Engineer: Which surface does this nanobody cover? Its target is a bacterial serine/threonine protein kinase, possibly just one domain of it.

Target: MFSQTQTLNMAFPNQTIYNAGQAGQGTAPATVDFVALSPNEYNVTEAQGTATFPISGISKVRNNDGGTTFNGEVRAVTDGFKPSDGQQIKVSLVLRDKQGAIIYGEMAFVDWPDNGQSMPFSILVYDLPDYTSYESYAQIW

Starting nanobody: QVQLVESGGGLVQVGGSLRLSCVVSGSVSRLNFMGWYRQAPGKRREMVADINRHGGTLYAGSVKGRFTISRDNAKKTSYLQMNNVKPEDTGVYYCRLMTQSTYWGQGTQVTVSS

Predicted structure:
């Protein structure tokens, strides 16, 4: 038995966050439990303003070495939010099967864009599963 | 350009130890995640261990308790300490850096012999 904890450092009101990642290889577990842990109240601060992170230009390229590169661009659209020094955006690549289930995920971490610029990201993956669709989501990091 | 260079691979006897290193060179603003993957012949490349820039770690179930990942941010280096190695640990070990782009090393061969 093993467990993994991922911390969401910030969330905006009514935000839907997609979390897709990789776990270690081995015999598939008989069960998987997901538990949402409440933050410790004295470690929580109120965000000032909000931001959204539109993604555009999503494409993929099969590389000569057998890998697949997923490319795209992300920008930040703020409404009162001021990023801290070193603030980043997490981009998640999500692959789904024909039933719509998420079957693979990967990430990229983009520095906060200057003056609304679109910032490129590039996710290189080997040994992709059989998937029907792919999409990307972004969230504050 | 960004390059990842692995070192420390080679032959190791069952139950022995080996330490792999991965040095990142080139211009990169952040080392968000550094990880180690491995690939045996005819198998998919699988995650072995990953470490974020704050020291949080993730291990494959097959190596937990035997392998330890660490990083030195000043040296832009990650380490994989492999203890009590088993024949199934044989394969090519790749380091990976995740930033706004994914970077992979060329790989280093680890062979566990009886």
């Amino acid at each position: 038995m093993f467990s993994q904890t991922q911390t969401l450092n910030m969330a905006f009101p009514n935000q839907t966050i997609y979390n897709a990642g990789q776990a270690g290889q081995g015999t598939a577990p008989a069960t998987v439990d997901f538990v949402a842990l409440s933050p410790n109240e004295y470690n929580v601060t109120e965000a000032q303003g909000t931001a959204t992170f539109p993604i555009s230009g999503i494409s993929k390229v099969r590389n000569n070495d057998g890998g697949t590169t997923f490319n795209g661009e992300v920008r930040a659209v703020t409404d009162g939010f001021k990023p801290s020094d070193g603030q980043q955006i997490k981009v998640s690549l999500v692959l789904r099967d024909k039933q719509g289930a998420i079957i693979y995920g990967e990430m990229a971490f983009v520095d906060w864009p200057d003056n609304g610029q679109s910032m490129p990201f590039s996710i290189l993956v080997y040994d992709l599963p059989d998937y029907t669709s792919y999409e990307s989501y972004a969230q504050i990091w | 350009q960004v390059q990842l260079v692995e070192s420390g691979g080679g032959l190791v006897q069952v139950g022995g130890s080996l330490r792999l290193s991965c040095v990142v060179s080139g211009s990169v603003s952040r080392l968000n995640f550094m990880g180690w993957y491995r690939q045996a012949p005819g198998k998919r490349r699988e995650m072995v261990a990953d470490i974020n820039r704050h020291g949080g770690t993730l291990y494959a179930g097959s190596v937990k308790g035997r392998f330890t990942i660490s990083r030195d941010n000043a040296k832009k280096t990650s380490y994989l300490q492999m203890n009590n190695v088993k024949p199934e640990d044989t394969g090519v070990y790749y380091c990976r850096l995740m930033t706004q782009s994914t970077y992979w090393g060329q790989g280093t061969q680890v062979t566990v012999s009886s």

Analyst: It covers the target strands around Glu106 to Asp111 and Ser122 to Leu124, plus nearby loops. The binder's CDR3 loop pairs backbone to backbone with both strands, CDR1 reaches target Gln88 and Phe109, and the framework meets target Tyr126 and Asp127. Numbering is sequential along each chain, with no antibody scheme. Every structure, gain, loss and unchanged result here is computed rather than measured.

Engineer: Call the best design so far the baseline, with each candidate built on it. What does N52F do in the binder's CDR2?

Analyst: It is expected to help, and it enters the baseline. Neither Asn52 nor Phe52 holds a steady contact with the target at this stage, so the contacts do not explain the gain.

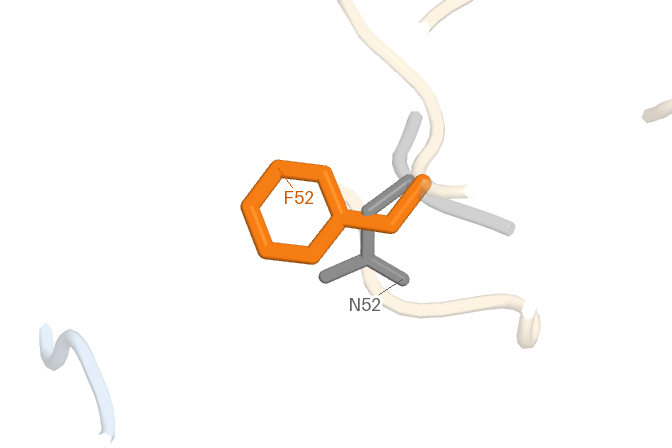
N52F, with no target residue near enough to draw; close-ups show the old side chain in gray, the new in orange and target residues in blue. Dashes in these pictures mark polar contacts in a single prediction; some don't hold up in repeat predictions, and the text doesn't count them.

Engineer: What about R30Y+S101T, in CDR1 and CDR3?

Analyst: Predicted binding is about the same, so the baseline stays. Tyr30 rests against target Gly86 and Asp111, but lacks Arg30's salt bridge to Asp111 and hydrogen bonds to Gly86 and Gln88. Binder Met98 also loses contact with target Phe109. Meanwhile, Thr101 settles against target Ser122, which Ser101 only grazes. These changes may offset each other.

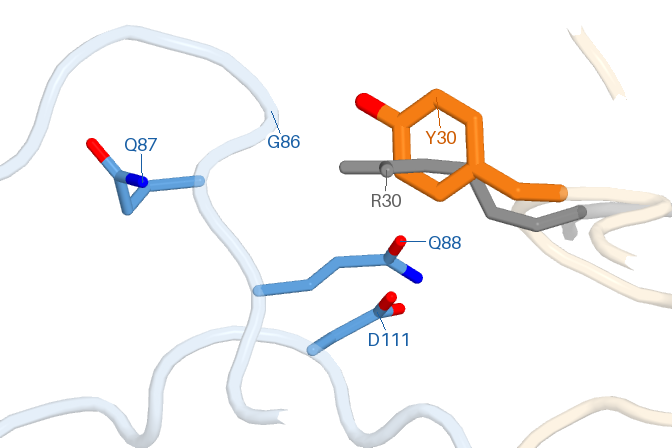
R30Y with target Gly86, Gln87, Gln88 and Asp111.

Engineer: And S101D?

Analyst: Predicted affinity falls sharply, and the replacement is dropped. Serine's light contact with target Ser122 gives way to a complex with no reliable arrangement. One possible reason is the cost of taking a charged carboxylate out of water beside the paired strands.

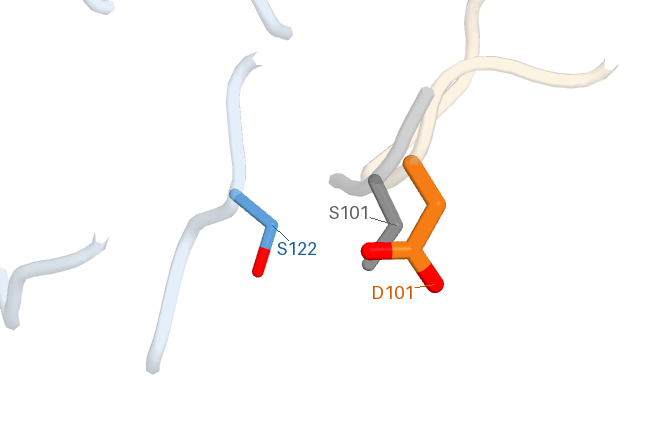
S101D beside target Ser122.

Engineer: How does T102K fare, one position along CDR3?

Analyst: It is a much poorer predicted binder, so threonine stays. Thr102 hydrogen-bonds to the backbone of target Ser122 and Leu124 and nestles against Ile123 and Leu124. With lysine, the nanobody cannot be placed confidently. Threonine's short, branched side chain favors strand geometry, which a long, charged one may support less well.

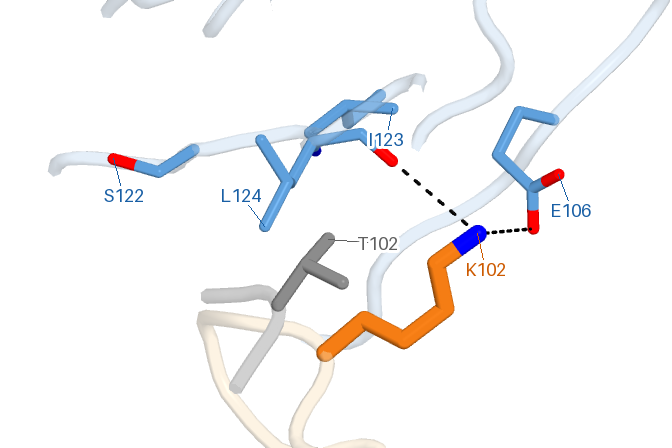
T102K with target Glu106, Ser122, Ile123 and Leu124.

Engineer: What comes of N32L+T102N, in CDR1 and CDR3?

Analyst: A large predicted loss, and neither is kept. Binder Asn32 hydrogen-bonds to target Gln88 and lies against Phe109. Leucine's side chain cannot form that bond, while asparagine at 102 lacks threonine's branching and methyl group. No dependable bound structure emerges, and either replacement could be responsible.

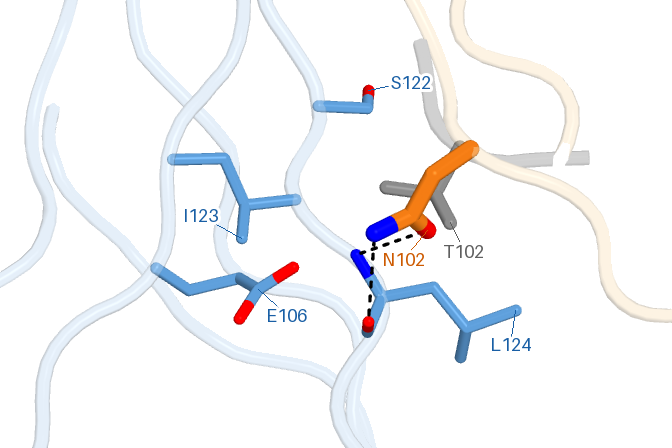
T102N with target Glu106 and Ser122 to Leu124.

Engineer: And F33M+T102E, in the same two loops?

Analyst: Predicted binding is greatly reduced, and the baseline stands. The pair removes binder Phe33's ring from target Met107 and Phe109 and puts a charge where Thr102 meets target Ile123 and Leu124. The resulting placement is uncertain. The earlier candidates cast suspicion on position 102, but the two effects cannot be separated.

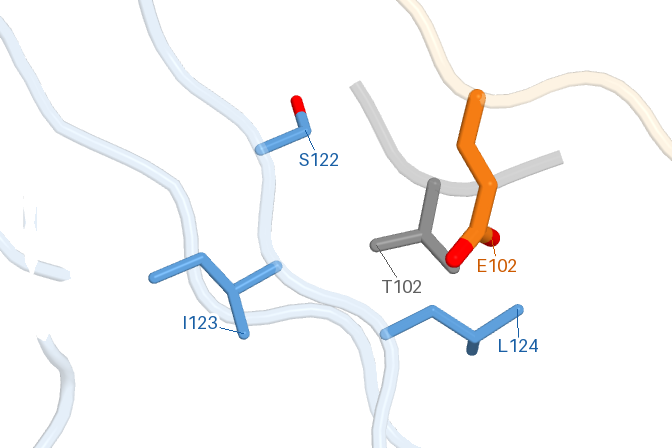
T102E with target Ser122, Ile123 and Leu124.

Engineer: What does N32Y do alone?

Analyst: It is expected to hurt badly and is set aside. Asn32 fits against target Gln88 and Phe109, whereas the tyrosine version finds no convincing position on the target. The ring may be too large for that spot.

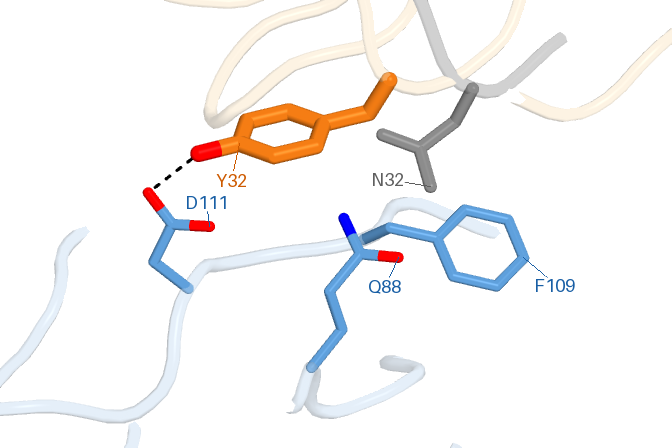
N32Y with target Gln88, Phe109 and Asp111.

Engineer: Back in CDR3, what about S101F?

Analyst: Predicted affinity rises sharply, making this the baseline. Where serine only brushes target Ser122, Phe101 lies against both Ser122 and Phe121. Binder Gln100 gains a hydrogen bond to the backbone of target Pro120, while losing contact with Val110. A large nonpolar ring plausibly covers surface that serine and threonine cannot reach, without aspartate's charge.

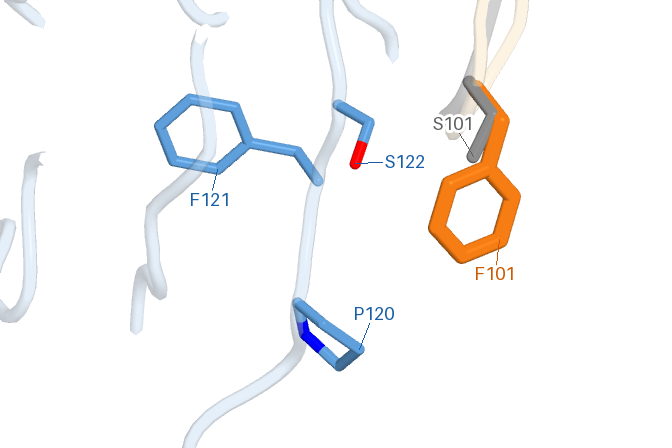
S101F with target Pro120, Phe121 and Ser122.

Engineer: How does N32G compare with that baseline?

Analyst: It is a poorer predicted binder, so Asn32 remains. Glycine gives up the contacts with target Gln88 and Phe109, and binder Arg30 stops packing against Gln88. New contacts from binder Tyr59 to target Gln4 and binder Gln100 to target Val110 apparently do not compensate. With tyrosine also unfavorable, the site seems to suit a modest polar side chain.

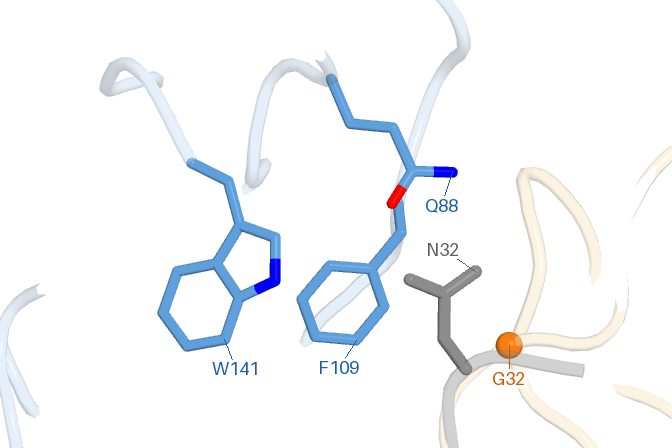
N32G with target Gln88, Phe109 and Trp141.

Engineer: What happens with R96M+T99F, both in CDR3?

Analyst: Predicted binding is heavily reduced, and both are discarded. Methionine cannot keep Arg96's salt bridge to target Glu106, and a bulky ring at 99 might disturb Thr99's backbone pairing with target Phe109. The modelled complex is too uncertain to show either effect, and neither replacement is isolated.

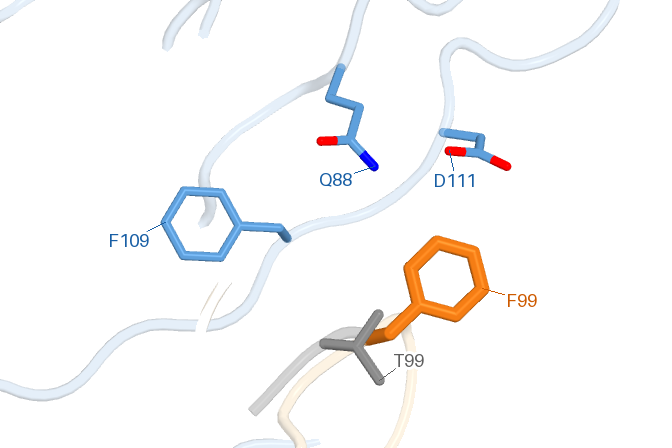
T99F with target Gln88, Phe109 and Asp111.

Engineer: And T102W?

Analyst: That gives a large predicted loss, leaving the baseline as it is. Trp102 keeps the backbone pairing with target Ser122 and the packing against Ile123 and Leu124, and also reaches Glu106, Met107 and Val125. However, threonine's hydrogen bond to target Leu124 disappears, as do binder Arg96's salt bridge to target Glu106 and binder Phe33's contact with target Met107. The big indole seems to win its contacts by displacing more useful ones.

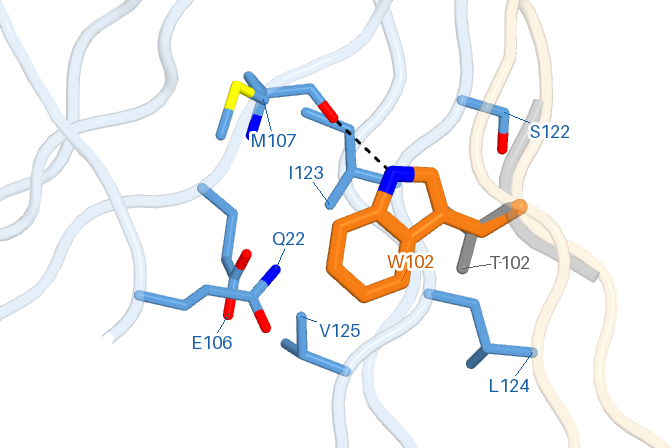
T102W with target Gln22, Glu106, Met107 and Ser122 to Val125.

Engineer: Staying in CDR3, what about M98S+Q100V?

Analyst: Predicted affinity falls, so the pair is not kept. Ser98 scarcely reaches target Met107 and Phe109, which Met98 covers, although binder Phe52 now meets both. Val100 keeps the backbone pairing with target Phe109 and Ser122 but loses the hydrogen bond to Pro120. It also contacts target Phe121, while binder Phe101 ceases to. Either replacement could account for the loss.

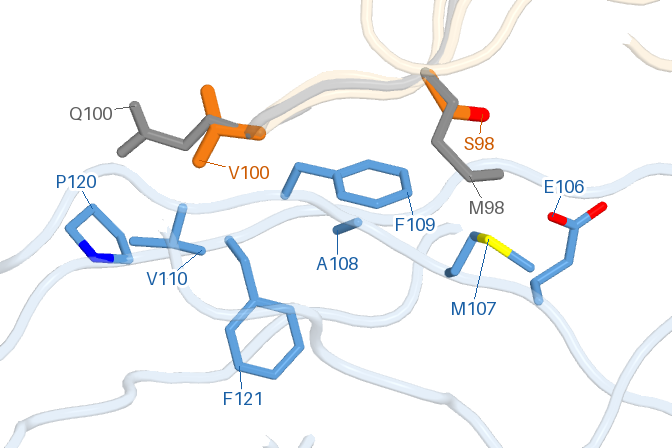
M98S+Q100V with target Glu106 to Val110, Pro120 and Phe121.

Engineer: What does L58Q+Y59Q do in CDR2?

Analyst: Predicted binding is essentially unchanged, and the baseline holds. Leu58's packing against target Gln4 becomes a glancing contact with Gln4 and Gln22, and position 59 loses its faint touch on target Phe2 and Gln4. These side chains appear to contribute little.

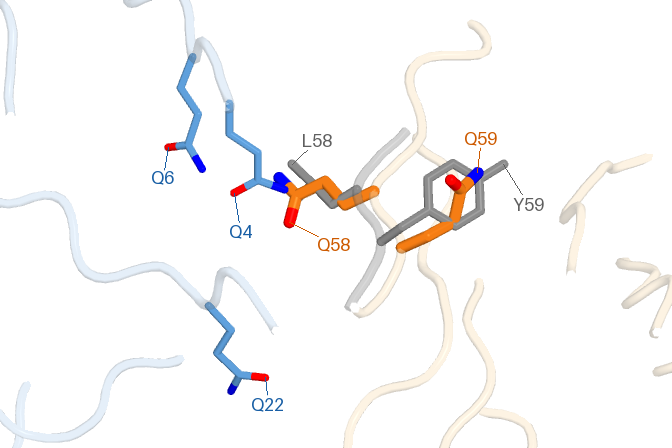
L58Q+Y59Q with target Gln4, Gln6 and Gln22.

Engineer: And Y59F alone?

Analyst: Predicted affinity stays about level, so tyrosine is retained. Tyr59 skims target Phe2 and Gln4, and Phe59 skims only Phe2. The hydroxyl seems dispensable.

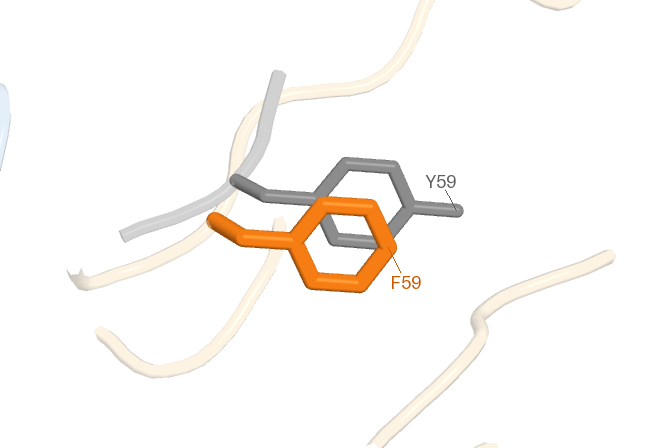
Y59F, with no target residue close enough to draw.

Engineer: How does F33L+M98A fare, in CDR1 and CDR3?

Analyst: It is a better predicted binder and becomes the baseline. Leu33 keeps phenylalanine's contacts with target Met107 and Phe109, while Ala98 hardly reaches them. Binder Phe52 gains contact with Met107, and framework Arg44 and Arg45 add packing against target Pro129 and Asp127, respectively, though binder Phe101 loses target Phe121. Smaller side chains may let the surfaces settle together. Neither replacement earns the credit alone, and the candidate with Ser98 shows that shrinking this position does not guarantee a gain.

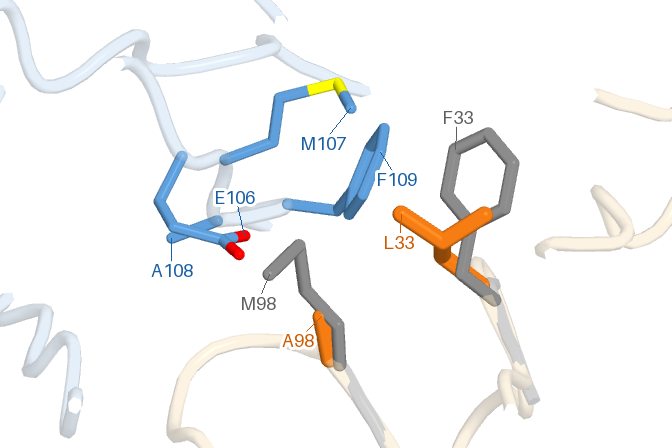
F33L+M98A with target Glu106, Met107, Ala108 and Phe109.

Engineer: What does Y59F do on this baseline?

Analyst: There is no clear predicted gain or loss, and it is not adopted. Binder residue 59 now hydrogen-bonds to target Gln4 through its backbone, which tyrosine and phenylalanine do alike.

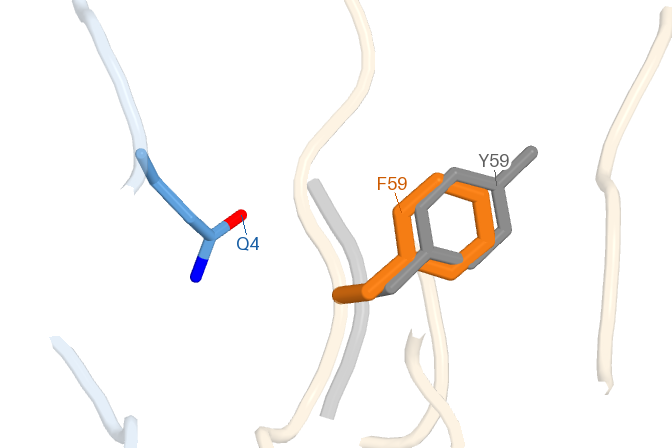
Y59F beside target Gln4.

Engineer: What about N32Y+T99F?

Analyst: The pair is expected to hurt severely and is rejected. In the baseline, Asn32 meets target Gln88 and Phe109, and Thr99 pairs with the backbone of Phe109. With both rings added, no trustworthy placement emerges. N32Y alone brings a large predicted loss on an earlier baseline, so this says little about T99F itself.

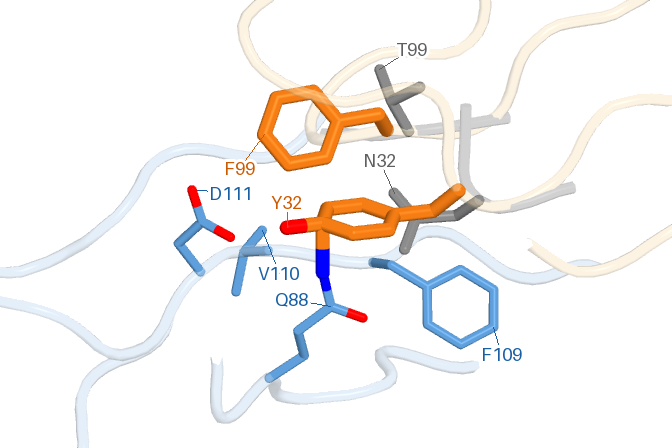
N32Y+T99F with target Gln88, Phe109, Val110 and Asp111.

Engineer: And S29Q+R96K, in CDR1 and CDR3?

Analyst: Predicted binding hardly moves, so the baseline remains. Gln29 loses serine's marginal contact with target Asp111, and binder Arg30 loses its hydrogen bond to target Gln88. Lys96 preserves the salt bridge to target Glu106, suggesting that either positive side chain can serve.

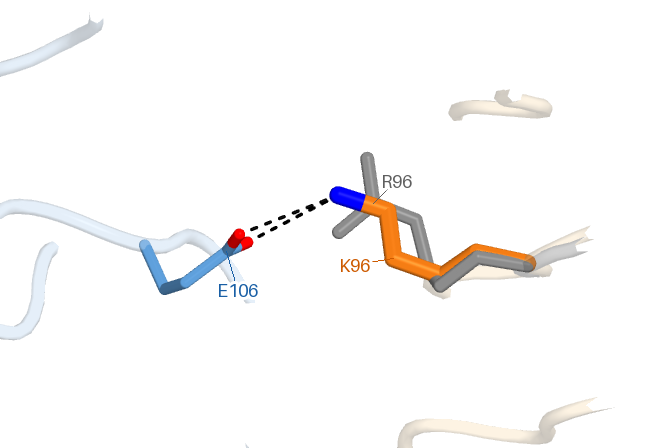
R96K beside target Glu106.

Engineer: Which design comes out best overall?

Analyst: The one carrying F33L+N52F+M98A+S101F, a far better predicted binder than the start, with a confidently modelled interface.

Its sequence: QVQLVESGGGLVQVGGSLRLSCVVSGSVSRLNLMGWYRQAPGKRREMVADIFRHGGTLYAGSVKGRFTISRDNAKKTSYLQMNNVKPEDTGVYYCRLATQFTYWGQGTQVTVSS

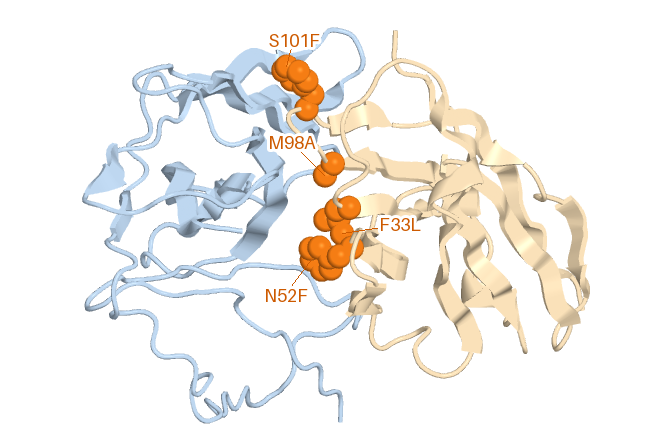
The whole final complex, with the target pale blue, the binder pale orange and the side chains that differ from the start as orange spheres.

Engineer: So what does this target want from a binder?

Analyst: The predictions favor a CDR3 whose backbone, at positions 99, 100 and 102, pairs with target Phe109 and Ser122. Within that loop they favor threonine at 102, phenylalanine at 101 over target Ser122, and a positive charge at 96 facing target Glu106.

Target Met107 and Phe109 suit nonpolar cover, supplied by binder Leu33 and Phe52 alongside a small Ala98, with Phe52 also reaching target Trp141. Binder Asn32 and Arg30 offer hydrogen bonds to target Gln88, while framework Arg44, Arg45 and Trp104 line the target stretch from Leu124 to Pro129. Binder positions 29, 58 and 59 look more tolerant.

The predictions argue against aspartate at 101, lysine or tryptophan at 102, and either tyrosine or glycine at 32. Asparagine or glutamate at 102, phenylalanine at 99 and an uncharged 96 are also suspect, though that evidence comes only from paired replacements.